Scientist: The target is an acyl-CoA transferase from Gammaproteobacteria, possibly a single domain of it: MVLLLVPFSAVVFAQTDDPLLSENANGYVARILSDSPDEVANALERVEKLYTEGKLPQGANPIAIILHGPEVEIFFKDNYDEYKRIVDLAARLSAFGLVDVRVCETQSGIMGRSRTSIHSFIGTVPFGPTAVKRLLDQQNYVYF

The starting design is a minibinder of 63 residues: MEEEIVRIFEEYFDFDPDWLIYIIKNINSPEVKEALIRDAEEYLEEHPDDEAFRALLRILRRL

In silico complex, binder last:
Amino acid sequence: MVLLLVPFSAVVFAQTDDPLLSENANGYVARILSDSPDEVANALERVEKLYTEGKLPQGANPIAIILHGPEVEIFFKDNYDEYKRIVDLAARLSAFGLVDVRVCETQSGIMGRSRTSIHSFIGTVPFGPTAVKRLLDQQNYVYF
Amino acid sequence: MEEEIVRIFEEYFDFDPDWLIYIIKNINSPEVKEALIRDAEEYLEEHPDDEAFRALLRILRRL
């Protein structure tokens, strides 16, 4: 109760090009192109940078990062040594409530992997593109 | 294949159309296909006029 702040003045319609200041957005989803581990790392690093610069909106939903292509392999448990830097960063940011990283079950299933092959802190979605479209169209997310 | 449908889906999601073709060619589990169909149908209950999801359903039902 001592920490109850009324954030009404933080709800301001966006007047800038900063995508995280959009007043009409309930959240943000990273744009991850298929088969691009570097884009996953870049998205996570961008969130970390925004956090350290004090630019993440207070009370905002975690940044959604939905992996749909072969890059889902980053988060298979047995690939940890190959992707240690990316996985460790994702784990830290998830623990701070800054990102919500999810993996496409369709892609993982085609690769012969189930939920048990994926790190426990990583969520899953049935199909990456529909999960992204629901965020954009039903939950009023915008691209990060 | 349904190249026009994939182009519509690509314009909407900004994703690689070759990936969608790969997925369509490699779905070989009835459980995965049913989950995708159910997921698309649930979306269309709230957005019945969405052309991309209608196209996706048409493709999935042919598999």
């Amino acid at each position: 109760m001592v920490l109850l702040l009324v954030p009404f003045s933080a709800v301001v319609f966006a007047q800038t090009d900063d995508p995280l200041l959009s007043e009409n957005a309930n959240g943000y989803v990273a744009r991850i192109l298929s088969d691009s581990p570097d884009e996953v790392a870049n998205a996570l690093e961008r969130v970390e940078k925004l956090y350290t610069e004090g630019k993440l909106p207070q009370g905002a939903n975690p940044i959604a990062i939905i992996l749909h292509g072969p890059e889902v392999e980053i988060f298979f448990k047995d690939n940890y040594d190959e992707y240690k830097r990316i996985v460790d960063l994702a784990a830290r940011l998830s623990a701070f409530g800054l990102v919500d990283v999810r993996v496409c079950e369709t892609q993982s299933g085609i690769m012969g992997r189930s939920r048990t092959s994926i790190h426990s802190f990583i969520g899953t979605v049935p199909f990456g593109p529909t999960a992204v479209k629901r965020l954009l169209d039903q939950q009023n997310y915008v691209y990060f | 294949m349904e190249e026009e449908i994939v182009r519509i889906f690509e314009e909407y999601f900004d994703f690689d159309p070759d990936w969608l073709i790969y997925i369509i060619k490699n779905i070989n589990s009835p459980e995965v296909k049913e989950a995708l169909i159910r997921d698309a149908e649930e979306y269309l209950e709230e957005h019945p006029d969405d052309e991309a999801f209608r196209a996706l359903l048409r493709i999935l039902r042919r598999l």

How does it sit on the target?

Colleague: The structures and binding effects all come from computation, not measurement. The binder's Phe9, Trp19, Leu20, Leu36 and Leu56 gather around Phe127, in a target loop. Tyr22, Ile23 and Asn26, on the binder's second helix, lie against target Ile110. From the third helix, Asp39 reaches target Thr130 and Arg134.

Scientist: What happens when binder Trp19 changes to Asn?

Colleague: Predicted binding is reduced. On the second helix, Trp19 rests against target His68, Gly69, Phe127 and Pro129, and hydrogen bonds to Gln107 and the His68 backbone. The mutant cannot be placed reliably. Asn can form hydrogen bonds too, but is probably too small and polar to cover this surface. Trp stays.

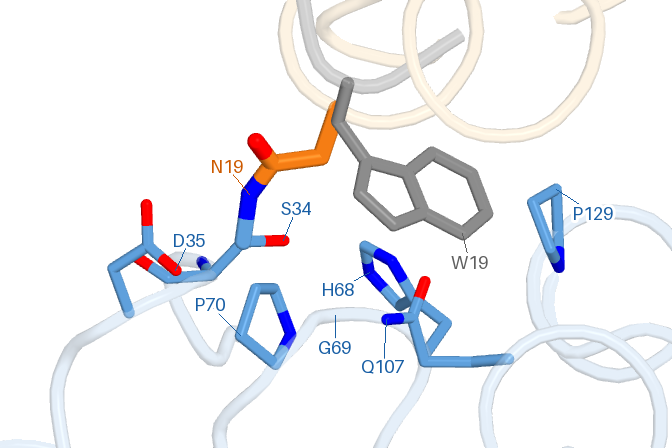
Trp19 to Asn, with the old side chain gray, the new one orange and target residues, including His68, Gln107 and Pro129, blue. Each close-up shows one of several predicted models, with close polar atoms joined by dashes; the description keeps to bonds found in a majority of the models.

Scientist: And Tyr12 to Gln, in the binder's first helix?

Colleague: That leaves predicted binding essentially unchanged. Either side chain only grazes target Lys133, so the ring seems dispensable here. Binder Phe9 loses contact with target Pro129 at no evident cost. The change is not kept.

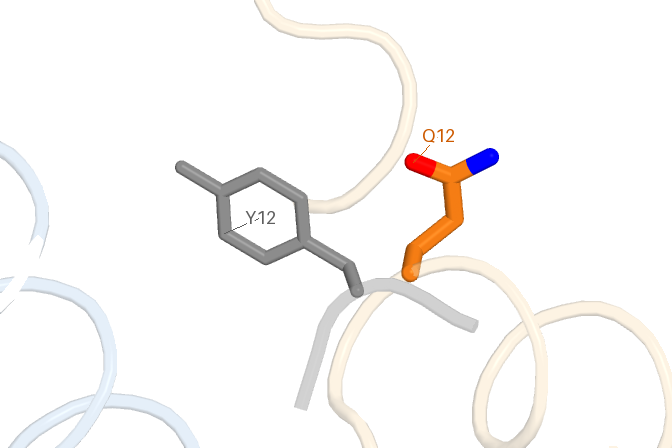
Tyr12 to Gln, with the old binder overlaid on the new pose.

Scientist: What about binder Asp39 to Ser?

Colleague: The mutant has reduced predicted binding. Asp39 touches target Pro126, hydrogen bonds to Thr130, and forms both a backbone hydrogen bond and a salt bridge with Arg134. A shorter, neutral Ser presumably cannot maintain that network, though its own position is uncertain. Asp remains.

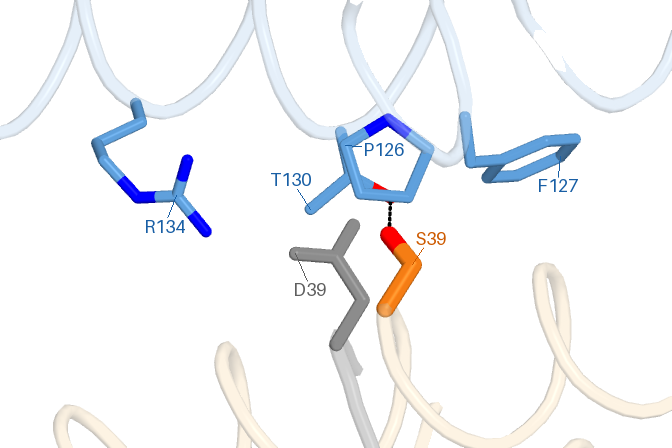
Asp39 to Ser, beside target Pro126, Phe127, Thr130 and Arg134.

Scientist: Further along that helix, what does Glu46 to Phe do?

Colleague: Predicted binding is about the same. Glu46 just brushes target Gln138, and Phe finds no lasting partner. A hydrophobic ring probably offers little without a surface to bury against, and the starting sequence is still the working design.

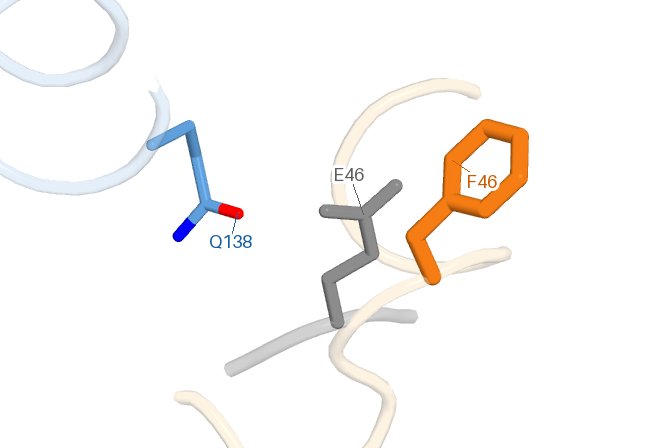
Glu46 to Phe, near target Gln138.

Scientist: And Ala35 to Pro, also in the third helix?

Colleague: It improves predicted binding, and this mutant becomes the working design. Neither residue has a steady target contact, but the surroundings shift. Binder Val32 gains packing against target Gly109, and binder Asp39 and Tyr43 against target Thr130. Meanwhile binder Phe9, Leu36 and Tyr43 lose target Phe127, Thr106 and Gln138, respectively. Proline restricts the backbone and can bend a helix, so it may help by changing how this one sits.

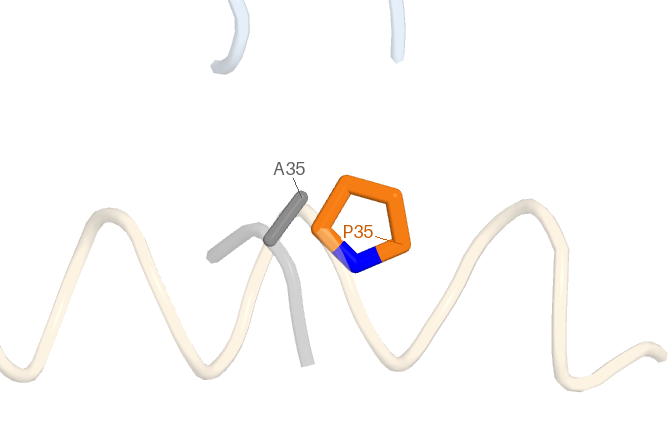
Ala35 to Pro in close-up.

Scientist: How does binder Tyr12 to Glu fare?

Colleague: Predicted binding is greatly reduced, so Tyr stays. Tyr12 has no stable target contact in the working design, and the mutant has no dependable pose, so contacts don't explain it. Since the similarly sized Gln is tolerated in the starting design, the negative charge may be the trouble.

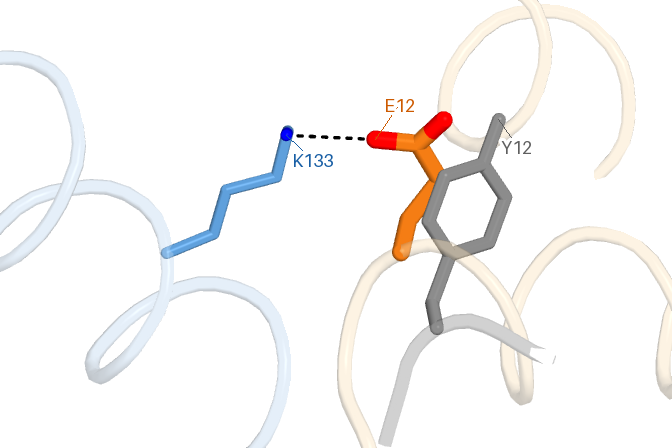
Tyr12 to Glu, near target Lys133.

Scientist: What comes of Glu31 to Met, on the binder's third helix?

Colleague: A large improvement in predicted binding. Glu31 makes no persistent contact, whereas Met lies across target Gly109, Gly112, Arg113 and Ser114, where a helix runs into a loop. Glycines leave the backbone accessible, which plausibly suits a flexible, nonpolar side chain. Elsewhere, binder Phe13 gains target Phe127 and Thr130, and binder Ile23 trades target Ile110 for Phe127. Binder Asp39 gives up target Pro126 and its salt bridge to Arg134, so that bridge appears dispensable in this setting. Met31 joins Pro35 in the working design.

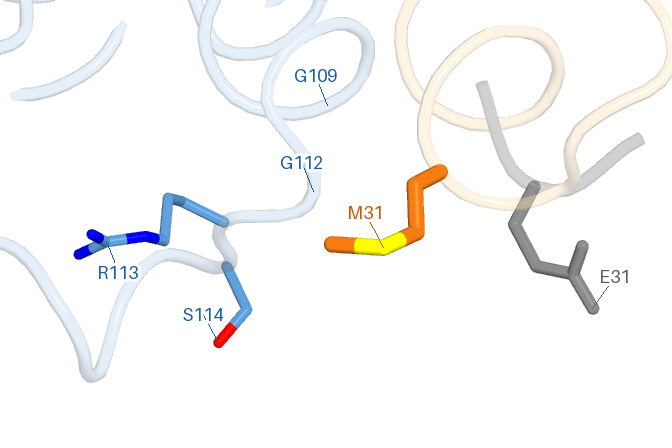
Glu31 to Met, with target Gly109, Gly112, Arg113 and Ser114.

Scientist: And next door, Val32 to Gly?

Colleague: This sharply reduces predicted binding. Val32 sits against target Gly109 and Ile110, and with Gly the binder's placement becomes uncertain. Removing the side chain takes away nonpolar packing, and glycine also tends to loosen helices. Either could contribute. Val is retained.

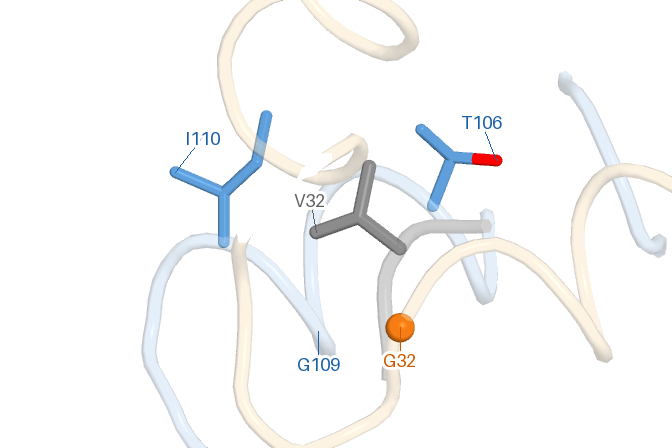
Val32 to Gly, with the mutant overlaid on the earlier pose beside target Thr106, Gly109 and Ile110.

Scientist: Suppose the binder takes Phe15 to Leu and Trp19 to Phe together?

Colleague: Predicted binding is greatly improved, and both are carried forward. In the loop after the first helix, Leu15 touches target Pro129 just as Phe does. Phe19 keeps Trp's contacts with target Phe127 and Pro129, loses His68 and the hydrogen bond to Gln107, and instead nestles against Gln107 and Ile110. The smaller ring may fit more closely toward that target helix, but the gain cannot be assigned to either change alone.

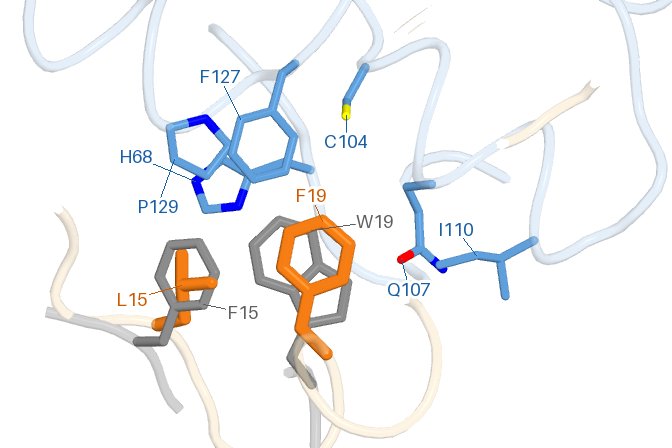
Trp19 to Phe and Phe15 to Leu, among target residues including Gln107, Ile110, Phe127 and Pro129.

Scientist: What about binder Phe9 to Leu with Glu46 to Tyr?

Colleague: Together they reduce predicted binding by a wide margin, and neither is kept. In the working design, Phe9 reaches from the first helix to target Phe127, and Glu46 now forms a salt bridge with target Arg134. Neither replacement holds a target contact, so either loss could matter. The earlier tolerance of Phe at position 46 doesn't settle it, because that design has no Glu46 salt bridge to lose.

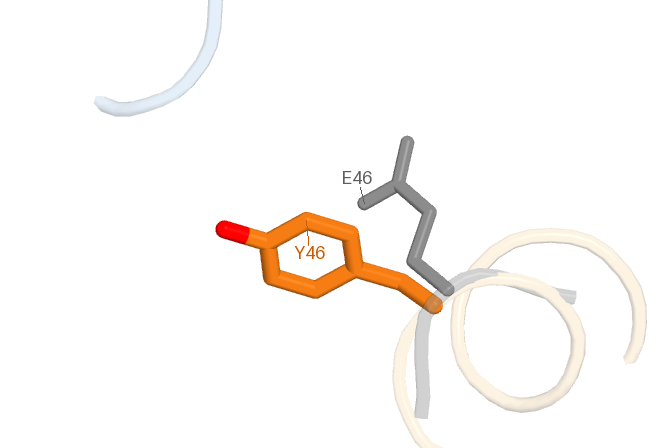
Glu46 to Tyr, with the old binder superimposed on the new pose.

Scientist: And Arg38 to Tyr, in the binder's third helix?

Colleague: Predicted binding is much reduced. Arg38 pairs with the negative charge of target Glu105 and leans on Pro126. No reliable arrangement emerges for the mutant. Tyr offers bulk but no positive charge, which suggests that the salt bridge matters. Arg stays.

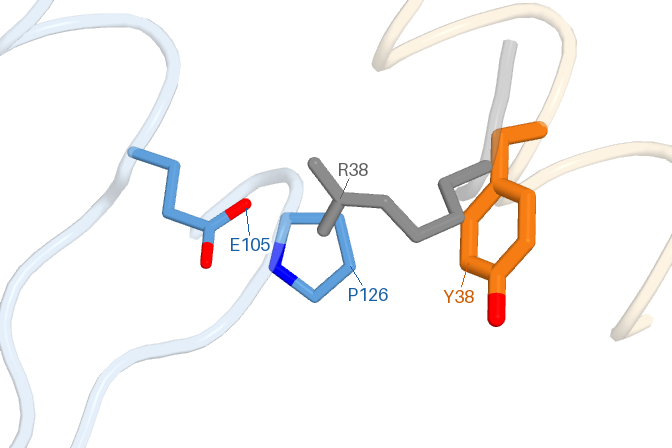
Arg38 to Tyr, beside target Glu105 and Pro126.

Scientist: On the binder's second helix, what does Ile23 to Met do?

Colleague: It reduces predicted binding and is set aside. Ile23 fits against target Thr106 and Phe127, while Met only skims Ile110. Binder Phe19 also loses target Pro129, and binder Tyr22 loses target Ile110. Both Ile and Met are hydrophobic, so the difference may lie in Met's more flexible, unbranched shape.

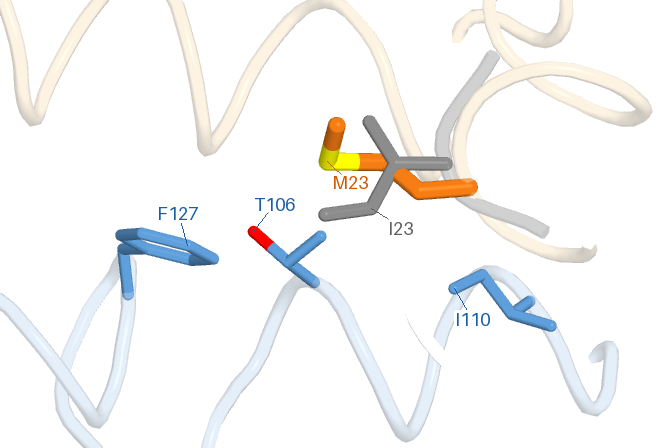
Ile23 to Met, with target Thr106, Ile110 and Phe127.

Scientist: How about binder Arg38 to Ser together with His47 to Leu?

Colleague: There is a large reduction in predicted binding, and the working design stays as it is. Ser cannot reproduce Arg38's salt bridge to target Glu105 and is probably too short to cover Pro126. His47, in the loop after the third helix, hydrogen bonds to target Gln138, which a Leu side chain cannot do. The mutant's pose is uncertain. Given the Tyr38 result, losing Arg could be enough, but His47's share is unknown.

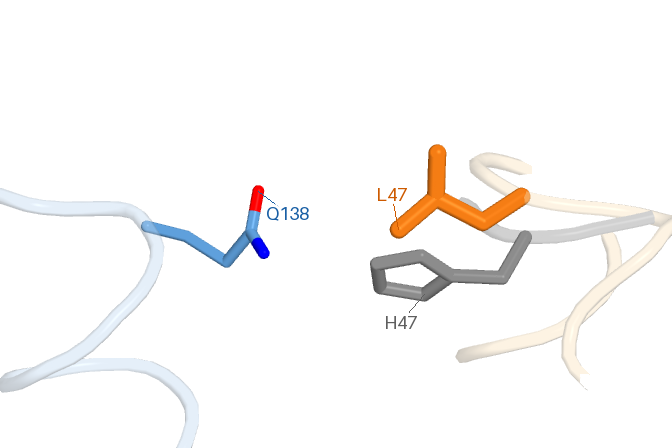
His47 to Leu, with the mutant superimposed on the earlier pose near target Gln138.

Scientist: And binder Ile23 to Leu with Phe53 to Tyr?

Colleague: Predicted binding is roughly unchanged, and the pair is not adopted. Leu23 settles against target Ile110 in place of Thr106 and Phe127. On the fourth helix, Phe53 has no regular target partner, and Tyr only grazes Thr130. Binder Phe19 loses target Gln107 and Pro129, and binder Tyr22 loses target Ile110. Similar losses accompany Met23, so they alone are unlikely to explain that mutant. Branched Leu may be a better substitute, or Tyr53 may offset a cost.

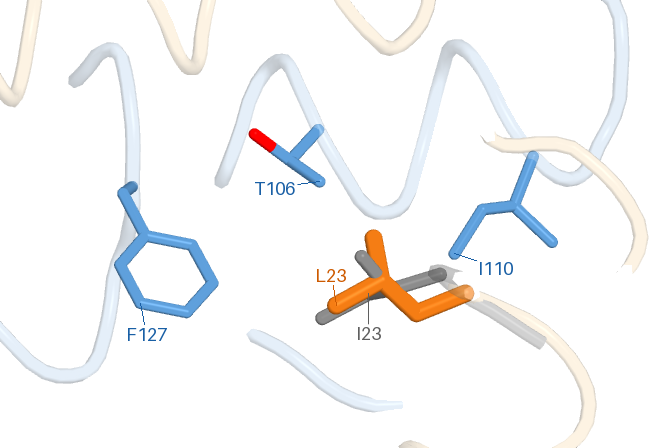
Ile23 to Leu, with target Thr106, Ile110 and Phe127.

Scientist: What happens with binder Tyr12 to Phe?

Colleague: Predicted binding is reduced, so Tyr remains. Both rings make only glancing contact with target Lys133, but the neighboring binder Phe13 loses its hold on that lysine. Taken with Gln and Glu, this hints at a preference for a neutral polar group, although each is compared with a different working design.

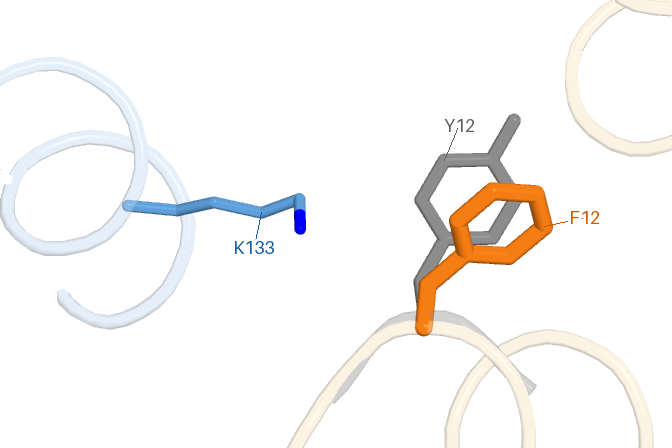
Tyr12 to Phe, near target Lys133.

Scientist: And that neighbor, Phe13 to Asn?

Colleague: The mutant's predicted binding is strongly reduced. From its loop, Phe13 spans target Phe127, Pro129, Thr130 and Lys133, whereas Asn holds on to none of them. Binder Tyr12 picks up target Pro129, Thr130 and Lys133, apparently without making up the loss. That patch seems to need broad nonpolar cover from position 13, and Phe is kept.

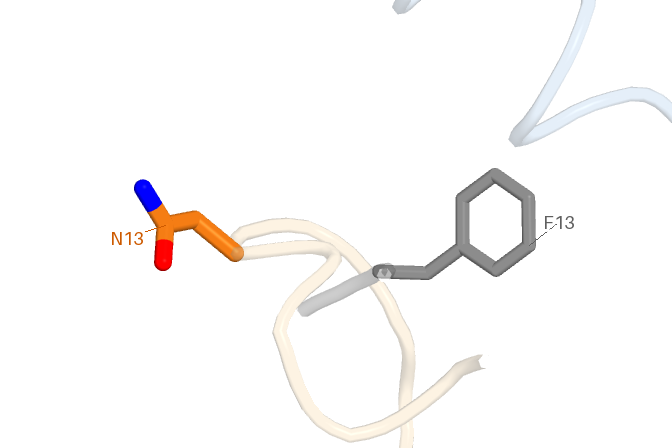
Phe13 to Asn, with the old binder overlaid on the new pose.

Scientist: What about binder Phe19 to Trp, combined with Phe53 to Gln?

Colleague: That pair reduces predicted binding and is not kept. Trp19 retains target Phe127 and Pro129 and regains His68 and the Gln107 hydrogen bond, but leaves Ile110. Position 53 has no steady target contact either way. Binder Phe13 and Tyr22 lose target Lys133 and Ile110, respectively, and binder His47 loses its hydrogen bond to target Gln138. This fits a preference for Phe at 19, though Gln53 could also disturb the binder's own packing.

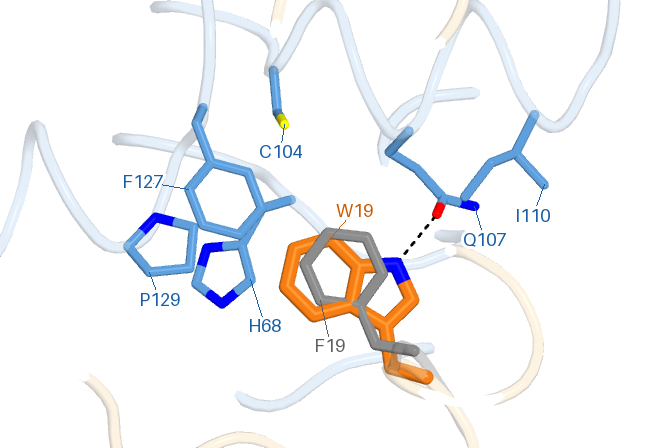
Phe19 to Trp, among target residues including His68, Gln107, Ile110 and Phe127.

Scientist: Which design comes out best overall?

Colleague: The one carrying Phe15 to Leu, Trp19 to Phe, Glu31 to Met and Ala35 to Pro. Its predicted binding is greatly improved over the start, and its interface is modelled with confidence: MEEEIVRIFEEYFDLDPDFLIYIIKNINSPMVKEPLIRDAEEYLEEHPDDEAFRALLRILRRL

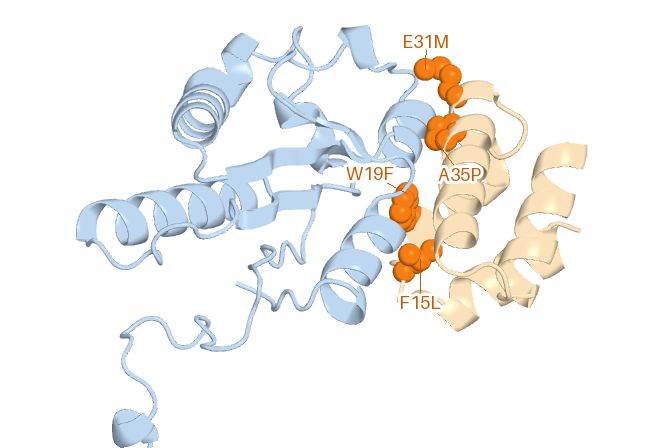
The whole final complex, with the target pale blue, the binder pale orange and side chains that differ from the start as orange spheres.

Scientist: So what does this target want from a binder?

Colleague: The predictions favor hydrophobic cover over target Phe127, Pro129, Thr106 and Ile110. The binder supplies it with Phe at 9 and 13, Leu15 paired with Phe19, and branched side chains at 23 and 32. They also favor Met31 against the target's Gly109 to Ser114 stretch, and Pro35, which in the final design rests on target Glu105 and Pro126.

Around that core, they favor matched polar partners: binder Arg38 with target Glu105, and binder Asp39 with target Thr130. Binder Glu46 and His47 meet target Arg134 and Gln138, though their individual value is less certain. The changes to avoid are small polar residues at binder positions 13 and 19, Met at 23, Gly at 32, Ser at 39 and loss of Arg38. Position 12 appears to do best when polar and uncharged, even though it hardly meets the target.